Student: What stands out at this site on the DUF2513 domain-containing protein from Paenibacillus?

Tutor: A phenylalanine in a short strand, which a minibinder can pair with backbone to backbone. The structures and the effects on binding that we discuss are all computed, not measured.

Student: The target sequence is MKRDMELVIRILKVIEEYYTSRSFSLGLEDEGYEDVIVQYHLRIMTEAGLIIIDDVSTLADGKYYINGMTWYGHDFLDSARNEKVLTAAKEKAESKGFDFKSLPIDIIKELLTEGVKNLLECNVTK

The starting binder, our first template, is GKPSIVNLRDYFEYLLELAPRSKGVSREIQREMREVWARRDEPGSDYAMAEVIAKALKAMSEEDAEIVARYFERRGLEAYRRHFLRQWRAVQ

Here is the predicted structure of the unmutated complex.
Amino acid sequence: MKRDMELVIRILKVIEEYYTSRSFSLGLEDEGYEDVIVQYHLRIMTEAGLIIIDDVSTLADGKYYINGMTWYGHDFLDSARNEKVLTAAKEKAESKGFDFKSLPIDIIKELLTEGVKNLLECNVTK
Amino acid sequence: GKPSIVNLRDYFEYLLELAPRSKGVSREIQREMREVWARRDEPGSDYAMAEVIAKALKAMSEEDAEIVARYFERRGLEAYRRHFLRQWRAVQ
Repeated sequence: MKRDMELVIRILKVIEEYYTSRSFSLGLEDEGYEDVIVQYHLRIMTEAGLIIIDDVSTLADGKYYINGMTWYGHDFLDSARNEKVLTAAKEKAESKGFDFKSLPIDIIKELLTEGVKNLLECNVTK
Repeated sequence: GKPSIVNLRDYFEYLLELAPRSKGVSREIQREMREVWARRDEPGSDYAMAEVIAKALKAMSEEDAEIVARYFERRGLEAYRRHFLRQWRAVQ
């Protein structure tokens, strides 16, 4: 399965909106995502430190239960959903011949952080 | 395109309420479910809930599962209905 950064962002947005205090399972079939793909992304997003999932492996249905988002996950989401920041990061990667969405996650975050800093520097001179 | 959300604690509570209507779910499993529910705010409760849910679902016949699925359908709880049927099929 290929990593899909649009799906990663969508999952983070869903967690932000729907997570309260207890674990939940997530399906995005009505949005065109097969469940096996969603569950794969939950696993790798956990490995990347974006989200927390619970061990409910005894249920044997191939679904993870989401138990929230990390600080890193929040910072990643907040920088990535700013359209000016996201566009600048994508354009910088592409201008150097890279596909932004295929970069290592740490490099994606660094480019997003750079985009935020550049916007603030344009505003800080006042 | 609304996301399909199943809260584990709410799902457990529904299954606990429906277990007495099942012919396959023994009184012993129902007692285990009540004990897990009583400790739902303690650490490890999600794991304990998952474990006893698996036992309950494994005990359900097709007729039992239809009762549960119809309950979710009548209440407009489609995400819970789909989630339940997937899990029940997986443990058979």

Does the L8M, I53R variant bind the target less well than the template?

Tutor: No, it is predicted to bind just as well. Binder M8, in helix 1, keeps leucine's backbone bond to target S23 and contact with Y65, adding side-chain contacts with S23 and F24. Position 53 stays peripheral. Two hydrogen bonds vanish elsewhere, perhaps cancelling any gain.

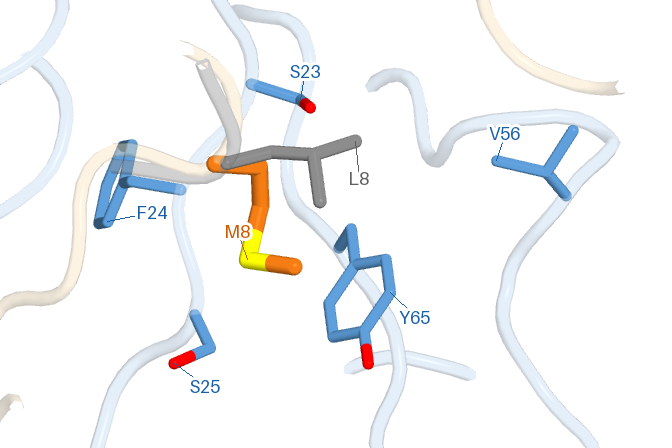
L8M near target S23, F24 and Y65, with the old side chain gray, the new one orange and target residues blue. Each close-up shows one of several predicted models, with close polar atoms joined by dashes; the discussion ignores those that don't recur across predictions.

Student: Is the Y47R, A50Q variant going to bind worse?

Tutor: No, about equally, by prediction. In the binder's helix 3, position 47 trades contact with target T58 for a salt bridge to D55, while position 50 leaves V56 and L59 for Y65. The exchanges may balance out.

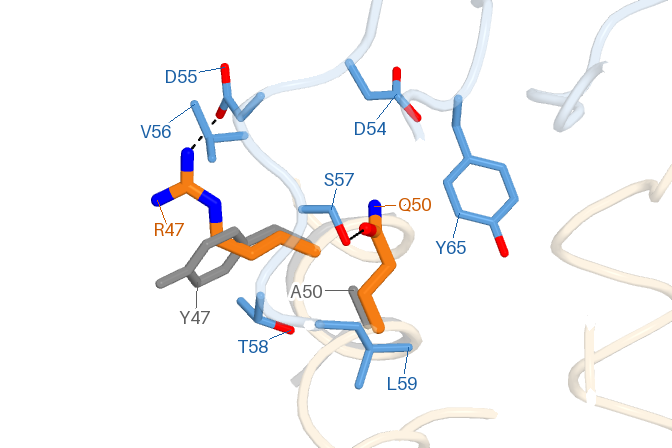
Y47R and A50Q with target D55, V56, T58, L59 and Y65.

Student: Suppose S4R and D46N were present. Would this become a poorer binder?

Tutor: No, a better one in the predictions, and it becomes the template. On the binder's strand, R4 keeps the backbone bond to target G27 and adds salt bridges to E29 and D35. Binder D46 sits near the like-charged target D54; neutral N46 hydrogen bonds to it and still holds S23. Either substitution could help.

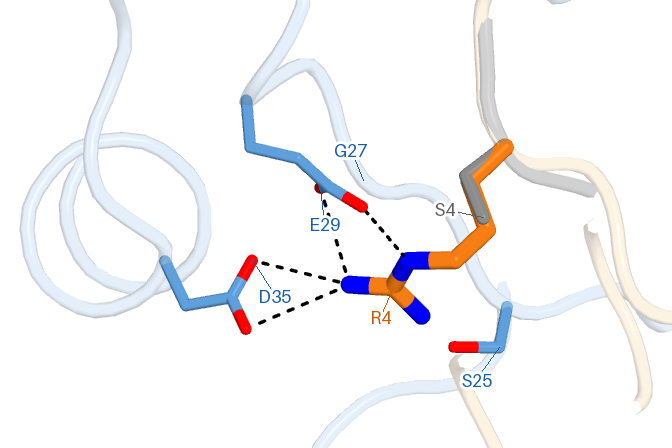
S4R with target G27, E29 and D35.

Student: Does the K2Y, R86H variant bind less well?

Tutor: Yes, less well, as modelled. Binder position 2 only grazes the target either way. In helix 5, R86 loses its salt bridge to target E29, and the shorter, mostly neutral histidine rests against K63. That lost charge pair is a plausible cause.

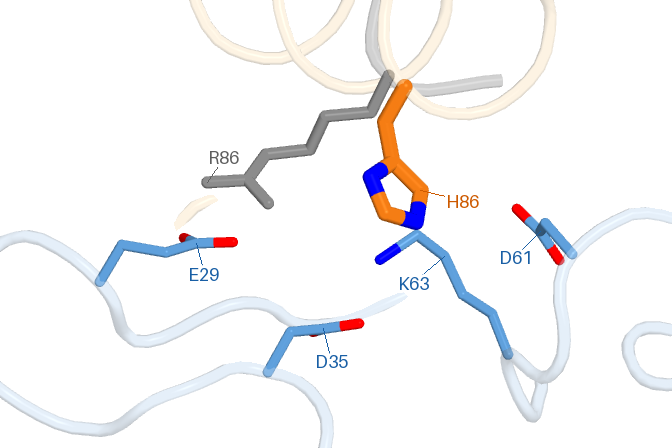
R86H with target E29, D35 and K63.

Student: Is the R9D, A54V variant going to bind worse?

Tutor: Yes, the prediction is worse. Binder D9 turns a like-charge encounter with target R22 into a salt bridge, which looks attractive. However, binder position 54 loses its faint touch on L59, and salt bridges from binder R4 and R82 disappear. The responsible substitution is unclear.

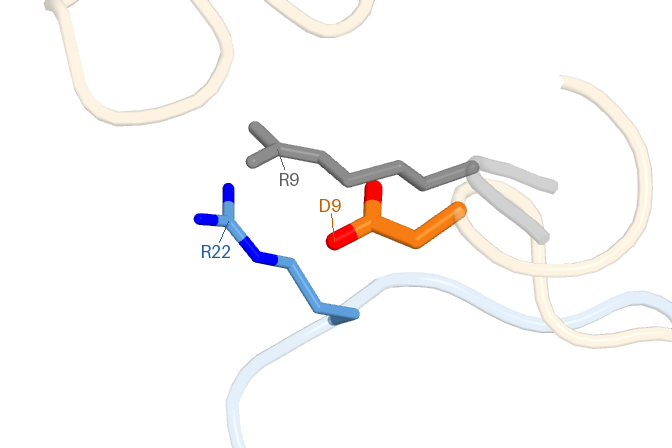
R9D beside target R22.

Student: Suppose N7Y and Y47R were present. Would binding be poorer?

Tutor: No, it is expected to improve, so both carry forward. Binder N7 hardly reaches the target, whereas Y7 lays its ring against R22 and F24 and hydrogen bonds to the backbone of Y18. Binder R47 loosens tyrosine's contact with T58. Y7 looks the likelier contributor, though it is not isolated.

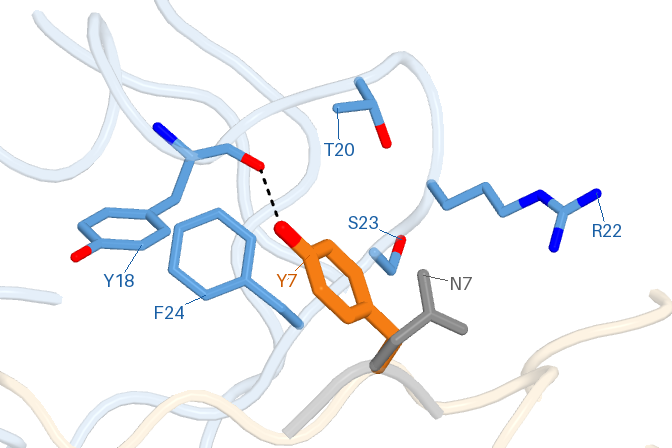
N7Y with target Y18, R22 and F24.

Student: Does the I5Y, D10G variant bind less well?

Tutor: Yes, far less well, by prediction. Binder Y5 meets target Y18 and F24 as isoleucine does, but binder R4 loses its hold on E29, so the ring may displace the strand. Glycine removes binder D10's salt bridge to R22 and could also weaken helix 1.

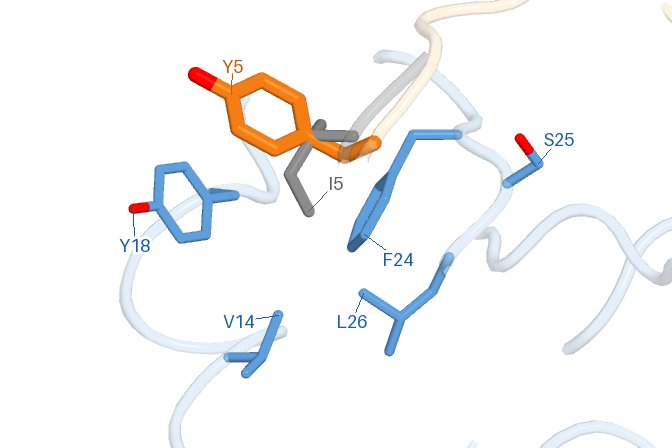
I5Y with target V14, Y18 and F24.

Student: Is the R4S, I5V variant going to bind worse?

Tutor: No, the computed binding is about equal. Binder V5 still reaches target Y18 and F24. S4 gives up the salt bridges to E29 and D35 but keeps the backbone bond to G27, suggesting that those bridges are dispensable here.

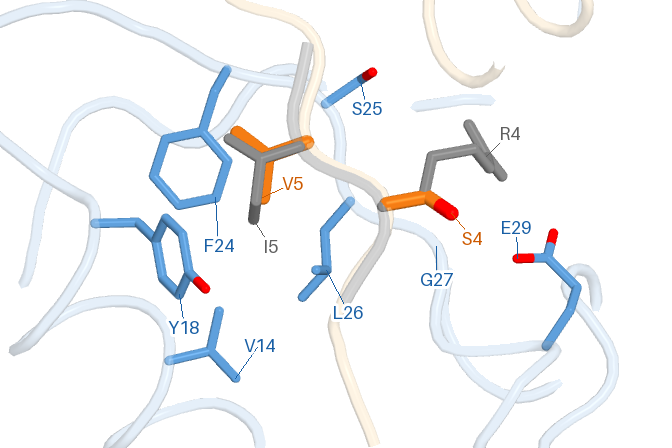
R4S and I5V with target Y18, F24, G27 and E29.

Student: Suppose R4K and R27P were present. Would this be a poorer binder?

Tutor: No, a better one, as modelled, and our new template. Binder K4 pairs with target D30 in place of E29 and D35, and escapes arginine's proximity to the positive K63. Binder H83 gains contacts with S25, K63 and Y65. Position 27, in helix 2, has no lasting target contact before or after, so any effect of proline is probably indirect.

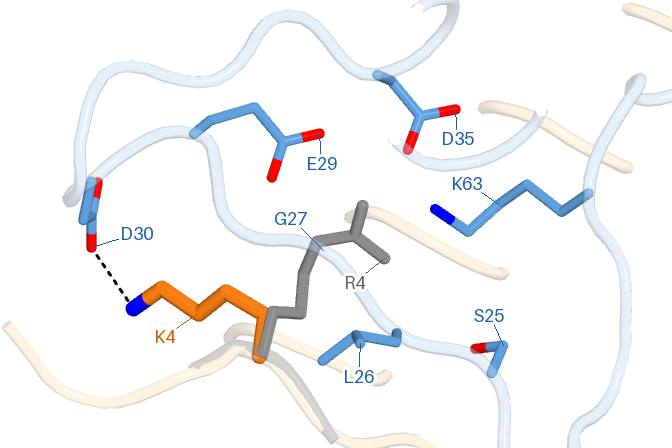
R4K with target E29, D30, D35 and K63.

Student: Does the Y7I, N46D variant bind less well?

Tutor: Yes, the predicted drop is large. Binder I7 still touches target R22 but loses F24 and the bond to Y18's backbone. Binder D46 again faces the negative D54, without asparagine's hydrogen bond. Both losses could matter.

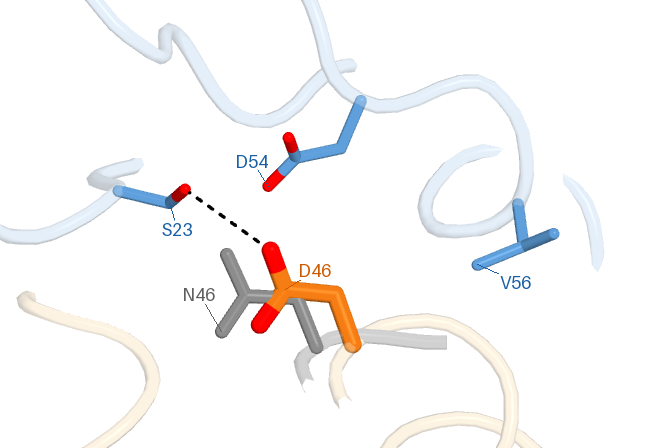
N46D with target S23 and D54.

Student: Is the R9D, Q87Y variant going to bind worse?

Tutor: No, about equally in the predictions. Binder D9 again bridges to target R22. Binder Y87 lies against A60 and D61, giving up glutamine's hydrogen bond to D61 and contact with L59. Neither variant with D9 comes out ahead, despite the matched charges.

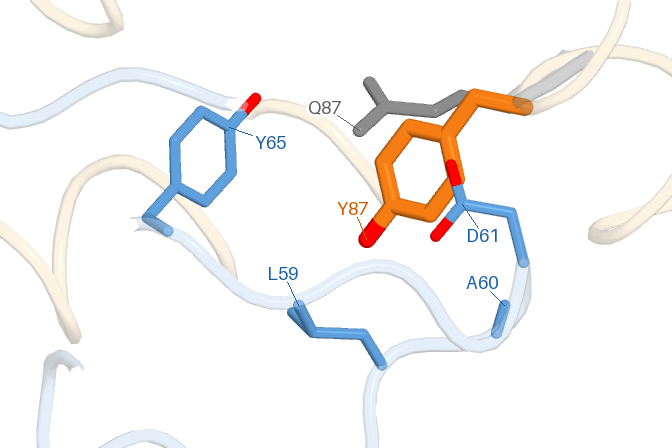
Q87Y with target L59, A60 and D61.

Student: Suppose G1L and A50E were present. Would binding be poorer?

Tutor: Yes, it is computed to be poorer. Leucine firms up the binder tip's faint contact with target E31. Binder E50 leaves V56 and L59 to hydrogen bond with Y65, and binder R47 loses its bridge to D55. Since glutamine is tolerated at 50 in an earlier pair, negative charge near this acidic loop may be the problem.

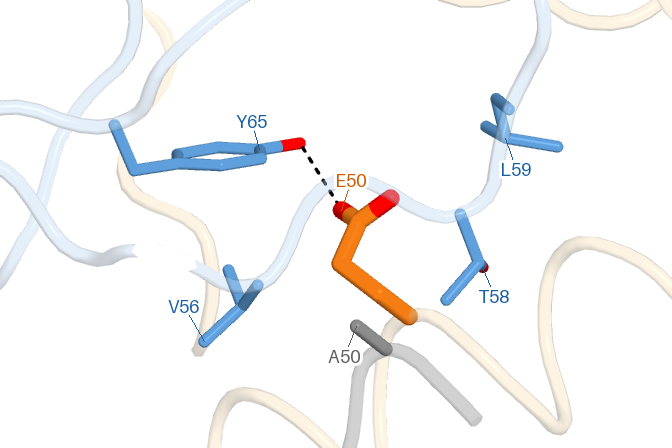
A50E with target V56, L59 and Y65.

Student: Does the L8E, D41M variant bind less well?

Tutor: Yes, less well, by prediction. Binder E8 keeps the backbone bond to target S23 and adds hydrogen bonds to S25 and Y65, but these may not repay stripping water from a charge where leucine or methionine fits. In a binder loop, M41 loses aspartate's marginal contact with R22.

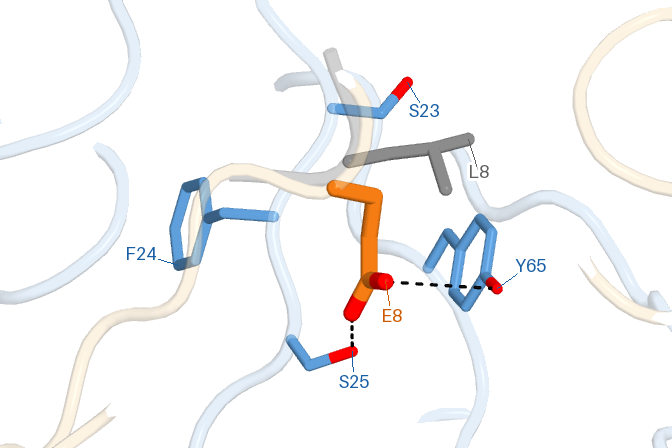
L8E with target S23, F24, S25 and Y65.

Student: Is the D41E, V91E variant going to bind worse?

Tutor: No, it is expected to bind about equally. The longer binder E41 reaches target R22 for a salt bridge, and E91 swaps a graze of L59 for a bond to A60's backbone. Such peripheral polar contacts may gain little over contact with water.

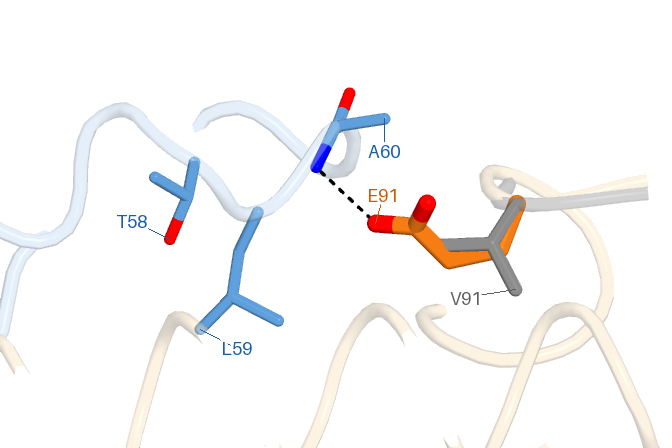
V91E with target L59 and A60.

Student: Suppose I5R and H83N were present. Would this be a poorer binder?

Tutor: No, about as good as before, as modelled. Binder R5 keeps contact with target Y18 and F24, presumably through its flexible hydrocarbon stem. Binder N83 retains only the hydrogen bond to Y65, losing S25 and K63 at no evident net cost.

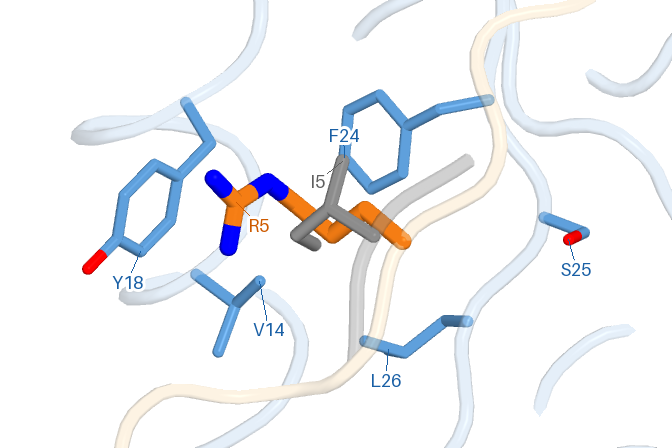
I5R with target Y18 and F24.

Student: Does the I5F, R9Y variant bind less well?

Tutor: Yes, it is predicted to be far weaker. Binder F5 adds target V14 and L26 to Y18 and F24, yet binder P3 loses Y18 and Y7 loses R22, as though the ring pushes its neighbors away. Binder Y9 still touches R22, without arginine's like charge.

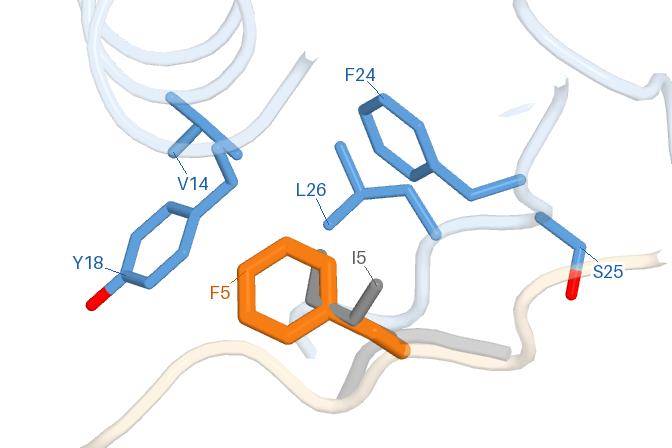
I5F with target V14, Y18, F24 and L26.

Student: Is the G1D, I5F variant going to bind worse?

Tutor: Yes, far worse, by prediction. Binder position 1 stays marginal, near target E31, and F5 meets Y18 and F24 just as isoleucine does. The contacts alone do not explain this, but every variant with an aromatic ring at 5 falls sharply, which suggests a poor fit.

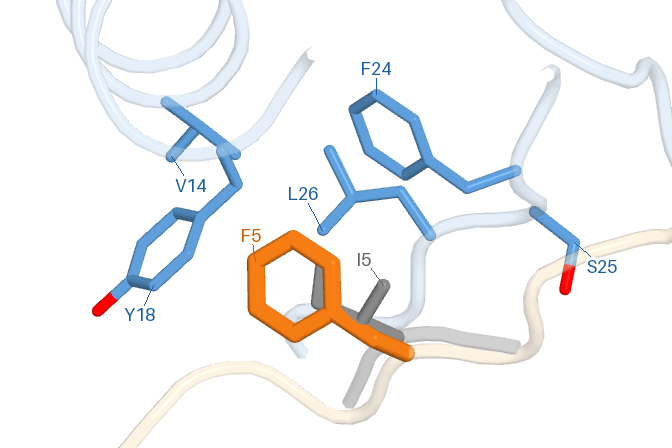
I5F with target Y18 and F24.

Student: Which design is best overall?

Tutor: The template carrying S4K, N7Y, R27P, D46N and Y47R. It is predicted to bind far better than the start, with a confidently modelled interface. Its sequence is GKPKIVYLRDYFEYLLELAPRSKGVSPEIQREMREVWARRDEPGSNRAMAEVIAKALKAMSEEDAEIVARYFERRGLEAYRRHFLRQWRAVQ

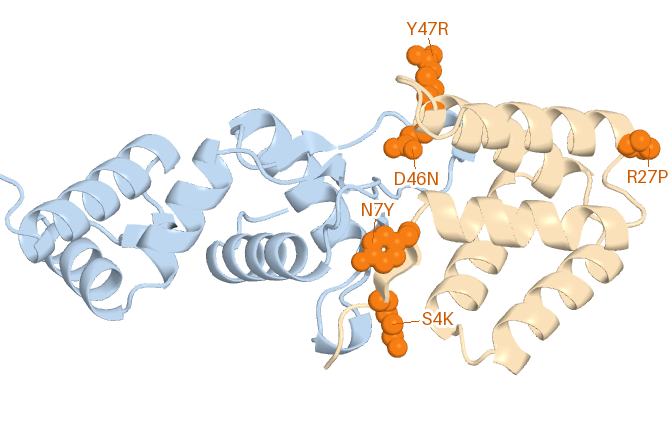
The final complex, with the target pale blue, the binder pale orange and side chains that differ from the start as orange spheres.

Student: So what does this target want from a binder?

Tutor: The predictions favor backbone pairing of binder positions 4, 6 and 8 with target G27, S25 and S23. Along that stretch, they favor lysine at 4 near D30, a nonaromatic side chain at 5 against Y18 and F24, tyrosine at 7 reaching Y18, R22 and F24, and leucine or methionine at 8 beside Y65.

Helix 3 does well with neutral asparagine at 46 facing D54 and alanine at 50 against V56 and L59. In helix 5, R86 supplies positive charge toward target D35, while H83 and Q87 make contacts that appear replaceable.

The predictions argue against aromatic rings at 5 and, more tentatively, acids at 8, 46 and 50 or histidine at 86. Extra salt bridges to R22 bring no clear gain. Because substitutions come in pairs, each single-position preference remains an inference.